Mutations in a nanobody directed at a SpoIIAA-like protein

The target is a SpoIIAA-like protein from Flavobacteriaceae. Its site comprises a helical face bearing both acidic and hydrophobic side chains, a neighbouring strand, and adjoining loop residues.

The target sequence is: MKTLSPRKTISLKFATLYIYENYAVSSINEGVVFDTQELEQFQEVFAIYFPNKPFGLIADRENDYTVNPVCYAANNEIKNLVGMAVLCYTEANYETAKFTKPFFNKPLEGFFSFEECITWIKHLLPQ

The starting nanobody is: DVQLVESGGGLVQPGGSLRLSCAASESISRLKPMAWYRQGPGEQRELVAVIFAEDITDYADSVKGRFTISRDNAKNMVYLLMSNLRPEDTAVYYCNRNPGPPWGQGTQVTVSS

This is the structural model for those sequences.
């Protein structure tokens, strides 16, 4: 992927967050069980870099990790998150994104390229 | 409702050092970030340094390598150690848990030869 360098790279114990002007990319470590404690840490990072500013999230599925379903409902509390694009590498990733969609009260879509994720996220951002 | 009081500012020559302190009225949650912001004359507040859970830190590019944020949870204190100060660092410095209101009084740092 030939994107510009992120504005910030935040290395948490369980994940790396790449911060761009109006979106972030999450890269969660292999084998992590992503639960409410992990979500809270994501939320704190987003609050610092996207204060009162609409942003999108690209969830990179290159590594295999598990998300506790309660986390999808908790994302509704992030008022300035406009939607989530899931960067898929396998059919299983894509099917998981489809099954996740009803639990997420904001737009969520799976794609097989980073460019598609960015393009779709930018469609959701206000101009 | 946590009250935050900034101190430690002053007048310093270029190349000098200062240590700013942020005293919290109650325990600072170990899971909440603490940050320093600054505002120069006629400018908007900008993020200078942030400390996240497990003492993960980030800095504005303009201060990276010169400033260090730290905290002492036992004393409910957050610090900003500023080294090799430049005239461009002249500003009112604020600590906050959030990038928005409420803001404290801040502490003035003036770097002048």
């Amino acid at each position: 992927m030939k994107t510009l360098s992120p504005r910030k790279t935040i290395s948490l114990k369980f994940a790396t967050l790449y911060i761009y002007e109006n979106y972030a990319v999450s890269s969660i470590n292999e084998g992590v069980v992503f639960d409410t404690q992990e979500l809270e840490q994501f939320q704190e990072v987003f609050a610092i870099y996207f204060p009162n500013k609409p942003f999108g999230l690209i969830a990179d599925r290159e590594n295999d990790y598990t998300v506790n379903p309660v986390c999808y409902a908790a994302n509704n509390e992030i008022k300035n998150l406009v939607g989530m694009a899931v960067l898929c590498y396998t059919e299983a990733n894509y099917e998981t994104a489809k099954f996740t969609k009803p639990f997420f009260n904001k737009p969520l879509e799976g794609f097989f390229s980073f460019e598609e994720c960015i393009t779709w996220i930018k469609h959701l951002l206000p101009q | 409702d946590v009250q935050l009081v900034e101190s430690g500012g002053g007048l310093v020559q270029p190349g000098g050092s200062l240590r700013l302190s942020c005293a919290a009225s109650e325990s600072i949650s170990r899971l909440k970030p603490m940050a320093w912001y600054r505002q120069g004359p006629g400018e908007q507040r900008e993020l200078v340094a942030v400390i996240f859970a497990e003492d993960i830190t980030d800095y504005a590019d303009s201060v990276k390598g010169r400033f260090t944020i730290s905290r002492d949870n036992a004393k409910n204190m957050v610090y900003l150690l500023m080294s090799n100060l430049r005239p461009e660092d002249t500003a009112v410095y604020y600590c906050n848990r959030n990038p928005g209101p409420p803001w404290g009084q801040g502490t003035q740092v003036t770097v002048s030869s």

Nothing here is measured at the bench: the structures are predicted, and each effect is judged from the computed interface. Numbering runs sequentially along each chain and follows no antibody scheme. Each variant is made from, and compared with, the best design so far, called the parent.

At the start, the nanobody's CDR1 meets the helix, where K32 forms a salt bridge with target E44 and P33 rests on target E44 and I48. In CDR2, V50 touches target I48, and F52 sits among target I10, V45, I48 and Y49. The nanobody's E54, I56, D58 and Y59 follow the target chain from K13 back to K8. In CDR3, P99 lies against target P51.

The first variant combines F52S and P99G, and its predicted affinity is far lower. The model cannot place it reliably, so only the old contacts offer an explanation. Serine cannot fill the hydrophobic space held by the phenyl ring, and glycine removes the rigid ring beside target P51. Either loss could be responsible.

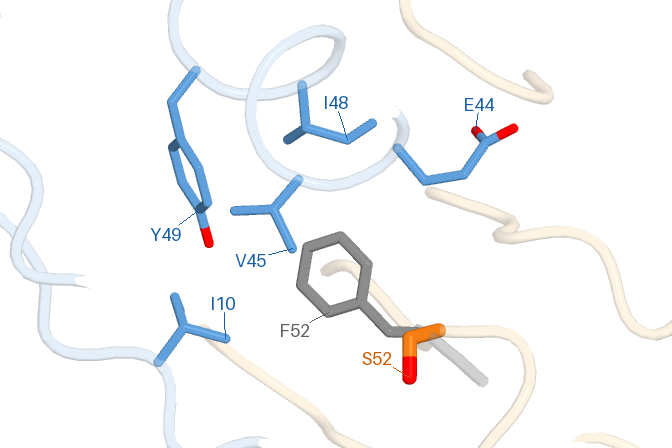
F52S overlaid on the parent's pose near target I10, V45, I48 and Y49, with the old side chain gray, the new one orange and target residues blue. Dashes in these pictures mark polar contacts in a single prediction; the discussion ignores those that don't recur across predictions.

With I56E and D58T, the nanobody is far less likely to bind, by the model. No dependable complex emerges. Glutamate puts a charge where isoleucine lay against target L12, while threonine cannot reproduce the aspartate's salt bridge to target K8 and may also lose its hydrogen bond to target Y49.

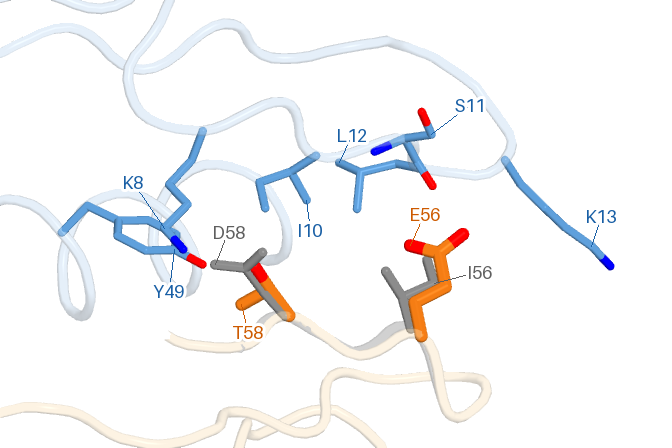
D58T and I56E overlaid on the parent's pose, beside target K8, I10, L12 and Y49.

R30S in CDR1 and P101S in CDR3 together raise the predicted affinity. Neither position holds a steady contact with the target before or after, so contacts do not explain the gain. This variant becomes the parent.

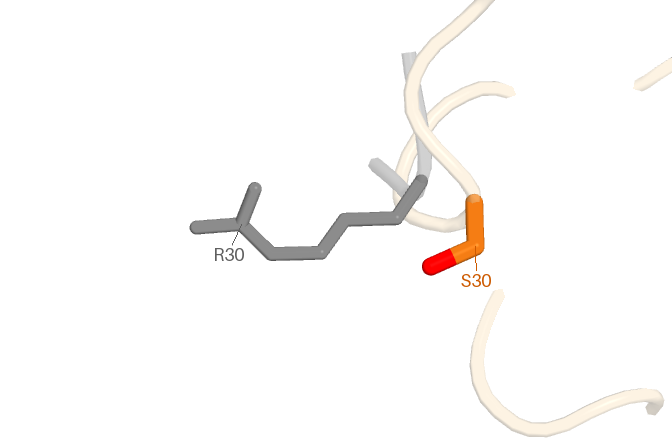
R30S, with no target residue near enough to be drawn.

Pairing I56M with P99V gives a much lower predicted affinity. The binding geometry becomes uncertain. The old residues touched target L12 and P51, respectively, and since both replacements are still nonpolar, side-chain shape or loop conformation is the likelier cause.

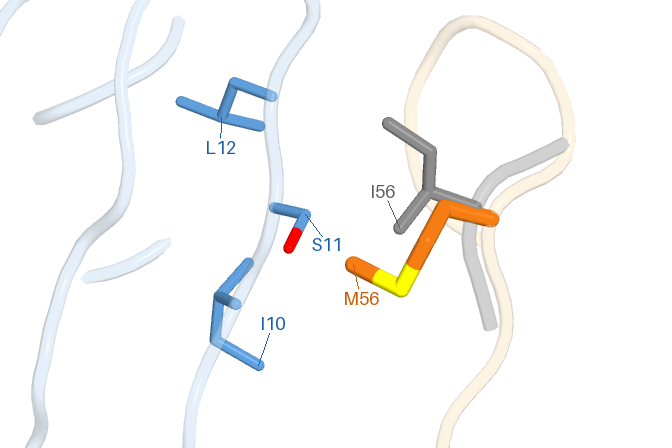
I56M beside target I10, S11 and L12.

The CDR2 mutations V50L and Y59V make binding far less likely, by the model. Again there is no trustworthy pose. Leucine may crowd target I48, which valine touched. The nanobody's Y59 bonded to target K8 through the backbone, and a β-branched replacement could disturb that bond indirectly.

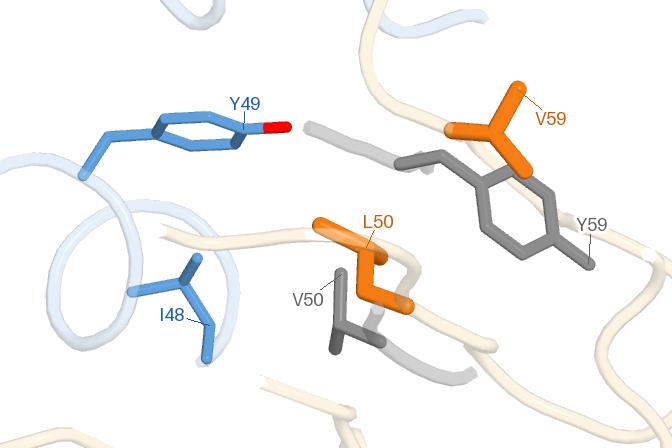
V50L and Y59V with target I48 and Y49.

For L31E with I56F, predicted affinity is lower. Position 31 stays at the margin, grazing target Q41 as well as E44. Phenylalanine at 56 lies on target I10 and S11 instead of L12, and the nanobody's P33, V50 and F52 all lose target I48. The bulky ring may displace the nanobody, although the new acid near target E44 could also contribute.

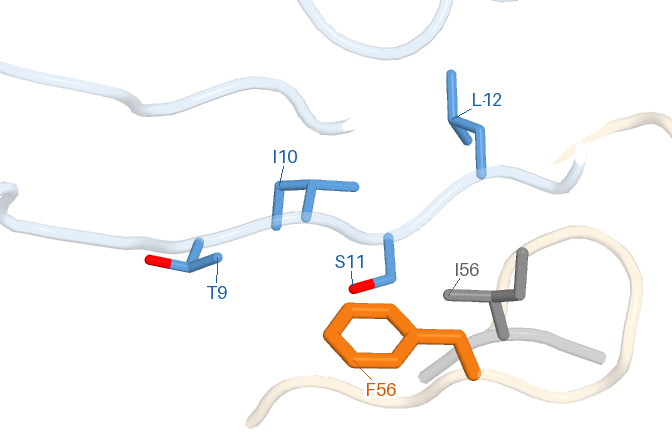
I56F against target T9, I10, S11 and L12.

A variant carrying I56V and G100T is more likely to bind, by the model. The shorter valine rests on target S11 in place of L12, and threonine gives CDR3 a faint contact with target N52. A compact side chain may suit the strand, but the two effects cannot be separated. Both mutations are carried forward.

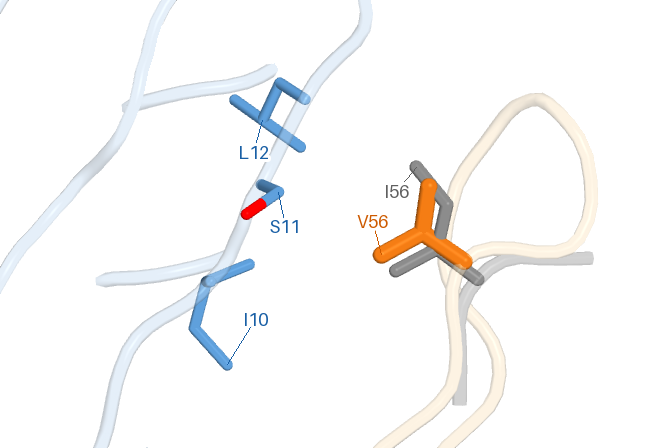
I56V alongside target I10, S11 and L12.

L31G and A53S lower the predicted affinity. Serine makes a hydrogen bond to target Q41, which alanine simply touched. However, the parent's leucine brushed target Q37, E40, Q41 and E44, whereas glycine barely reaches E44. The lost coverage, or a looser CDR1, may outweigh the new bond.

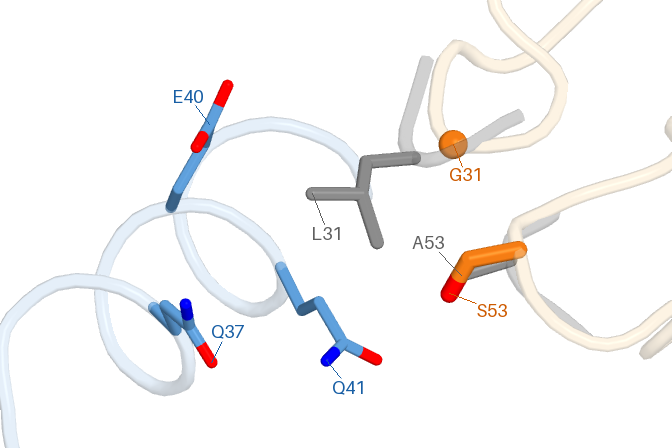
L31G and A53S facing target Q37, E40 and Q41.

When A53S comes with N98R, predicted affinity is higher. Serine keeps the contact with target Q41 and adds hydrogen bonds to target E44, including through the backbone. Arginine settles on target A47, which asparagine only grazed. The nanobody's L47, F52 and V56 gain contacts with target Y49, E44 and L12, respectively, although K32 loses its salt bridges to target E40 and E44. A small hydroxyl plausibly suits this polar part of the helix. The variant is the new parent.

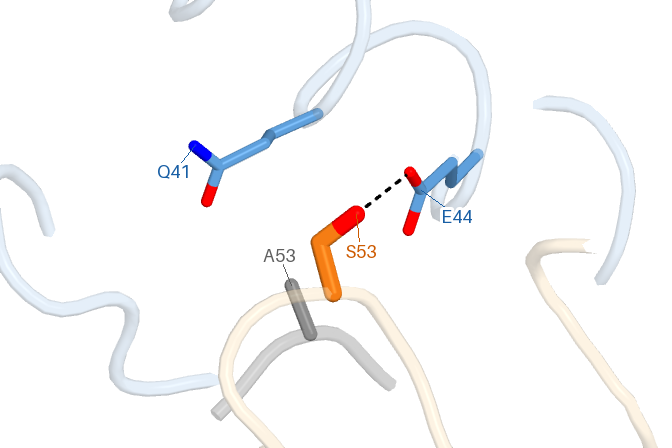
A53S with target Q41 and E44.

Changing CDR1 by K32H and P33I leaves the design far less likely to bind, by the model. It has no reliably predicted position on the target. Both old residues lay against target E44, and proline also against I48. Histidine is mostly uncharged and so a poorer partner for an acid, while isoleucine may be too bulky.

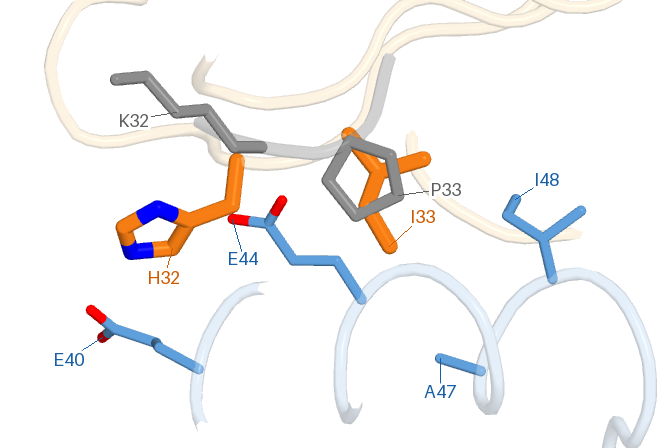
P33I and K32H near target E40, E44, A47 and I48.

A35V with F52Y yields a lower predicted affinity. Valine presses on target I48, which alanine scarcely reached, but the ring at 52 loses I48 while keeping target E44 and V45. The nanobody's V50 also loses I48, and its L47 and D58 lose packing against target Y49 and K8. The added bulk seems to unsettle the fit around the hydrophobic patch.

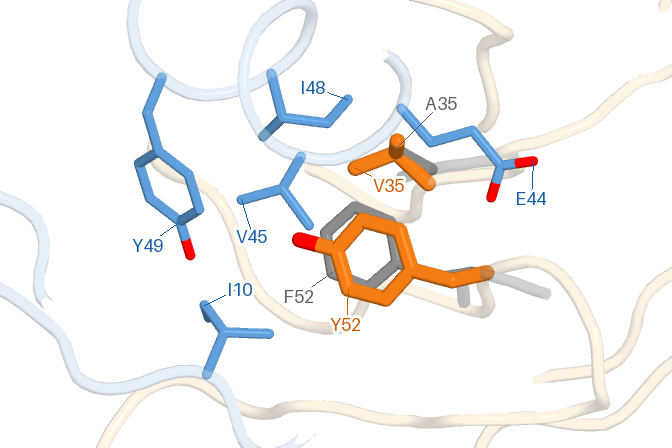
F52Y and A35V among target I10, E44, V45, I48 and Y49.

After F52L and S53N, predicted affinity is far lower. Of the phenylalanine's contacts with target E44, V45 and I48, leucine retains only V45. Asparagine merely skims target Q41 and E44, without the serine's hydrogen bonds. Nonpolar and polar contacts thus weaken together.

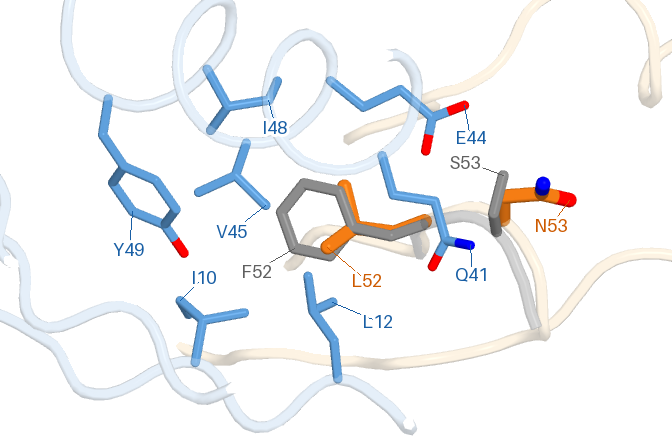
F52L and S53N with target Q41, E44, V45, I48 and their neighbours.

S53A and P99A make the nanobody much less likely to bind, by the model. Alanine at 53 still touches target Q41 but loses the bonds to E44, and alanine at 99 gives up the proline's contacts with target I48 and P51. The nanobody gains salt bridges, from K32 to target E40 and E44 and from R98 to E44, but these evidently do not compensate.

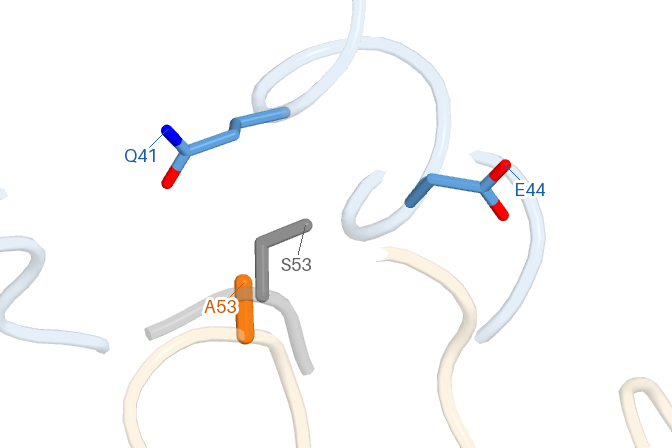
S53A beside target Q41 and E44.

Combining S53A with R98G lowers the predicted affinity. Position 53 again loses its bonds to target E44, and glycine leaves target A47, only brushing I48. The contacts that the nanobody's L47, F52 and V56 had gained disappear as the K32 salt bridges return. The milder decline than in the preceding variant suggests that P99 matters more than R98.

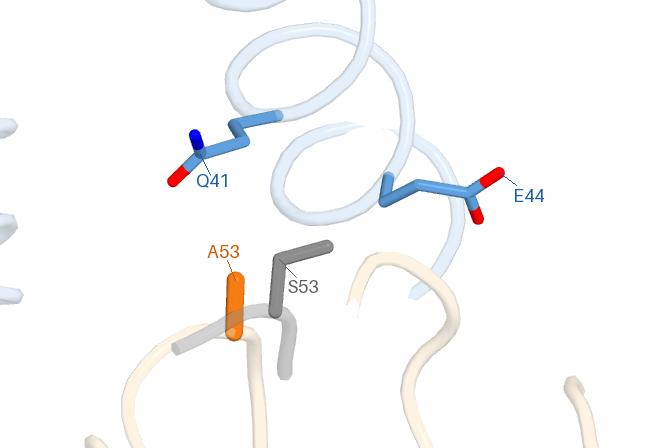
S53A in this variant, with target Q41 and E44.

With P33A and the reversion R98N, binding is more likely, by the model. Alanine keeps the contact with target I48 and forms a backbone hydrogen bond to target E44, plausibly using the amide hydrogen that proline lacks. Asparagine lies on target A47 as arginine did. The nanobody's L31 now settles against target Q37, E40 and Q41, while L47 loses target Y49, F52 loses target E44, and S53 bonds to Q41 instead of E44. Both mutations pass into the parent.

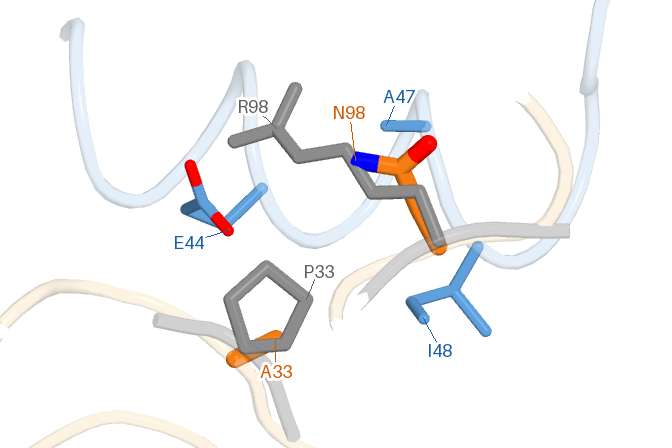
P33A and R98N against target E44, A47 and I48.

Introducing A33S and D55G brings predicted affinity down. Serine preserves the alanine's contacts with target E44 and I48, and position 55 has no steady partner in either form. The nanobody's F52 and S53 regain target E44, but L31 loses its seat on target Q37, E40 and Q41. That loss may be the cost, though either mutation could cause it.

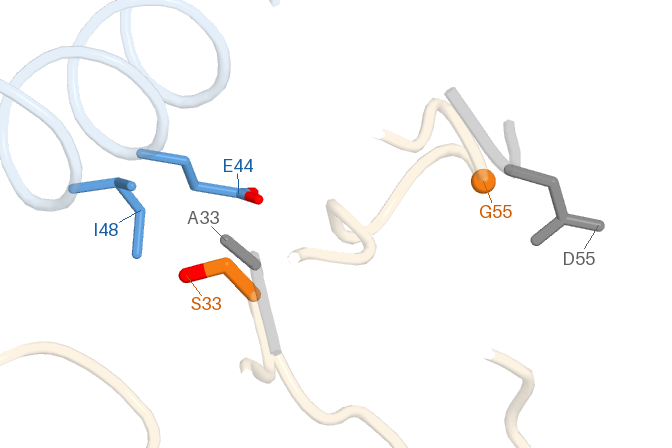
A33S and D55G with target E44 and I48.

The S53N and P99Y variant is less likely to bind, by the model. Asparagine bonds to target Q41 as serine did, and tyrosine replaces proline against target P51. The nanobody's V56 slips from target S11, but otherwise the contacts explain little.

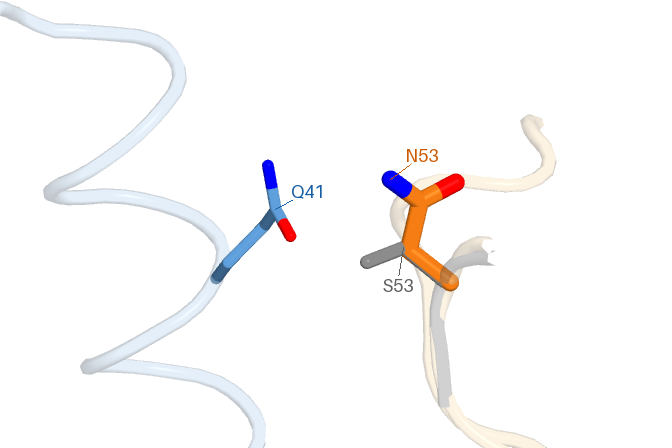
S53N next to target Q41.

K32L together with D58V gives a far lower predicted affinity. Leucine forfeits the salt bridges to target E40 and E44. Valine still touches target K8 and I10 but has neither the salt bridge to K8 nor the hydrogen bond to target Y49, and the nanobody's L31 also loses its helix packing. Nonpolar contact appears unable to replace charge pairing at one or both positions.

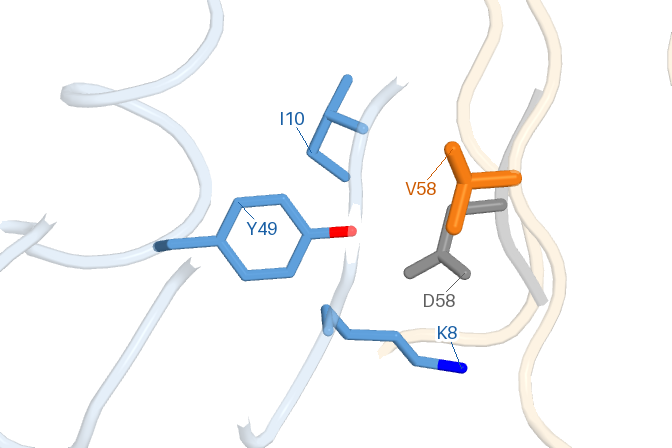
D58V beside target K8, I10 and Y49.

The best design overall is the parent established by P33A and R98N. It differs from the start by R30S, P33A, A53S, I56V, G100T and P101S. Its predicted affinity is far higher than the starting nanobody's, and its interface is modelled with confidence.

Its sequence is: DVQLVESGGGLVQPGGSLRLSCAASESISSLKAMAWYRQGPGEQRELVAVIFSEDVTDYADSVKGRFTISRDNAKNMVYLLMSNLRPEDTAVYYCNRNPTSPWGQGTQVTVSS

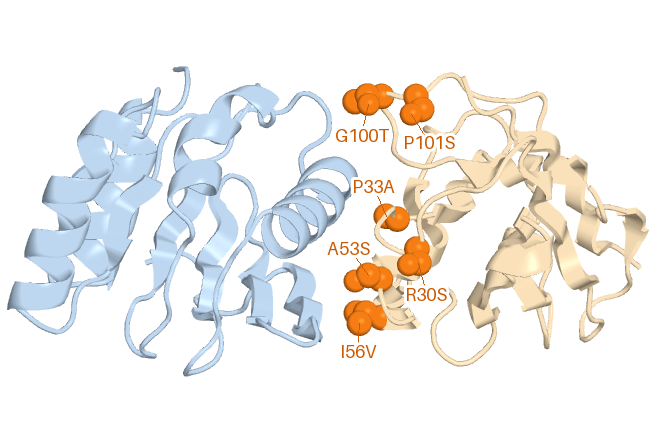
The whole final complex, with the target pale blue, the nanobody pale orange and side chains that differ from the start as orange spheres.

The predictions favour a binder with a hydrophobic centre flanked by complementary charges, although every mutation came in a pair and preferences at single positions remain inferences. At the centre, phenylalanine at 52 covers target I10, V45, I48 and Y49, while valine at 50 and alanine at 33 meet I48, the latter also offering its backbone to target E44. On one flank, lysine at 32 pairs with target E40 and E44, leucine at 31 lies along the helix, and a small hydroxyl at 53 bonds to target Q41. On the other, aspartate at 58 engages target K8 and Y49, supported by the backbone at 59 and a compact valine at 56. Proline at 99 is favoured against target P51.

The predictions argue against shrinking or hydroxylating the ring at 52, removing the charges at 32 and 58, placing long, bulky or acidic residues at 56, and replacing L31 or P99. Extra bulk around target I48 also accompanies lower predicted affinity, which suggests that close fit matters more at this site than added hydrophobic surface.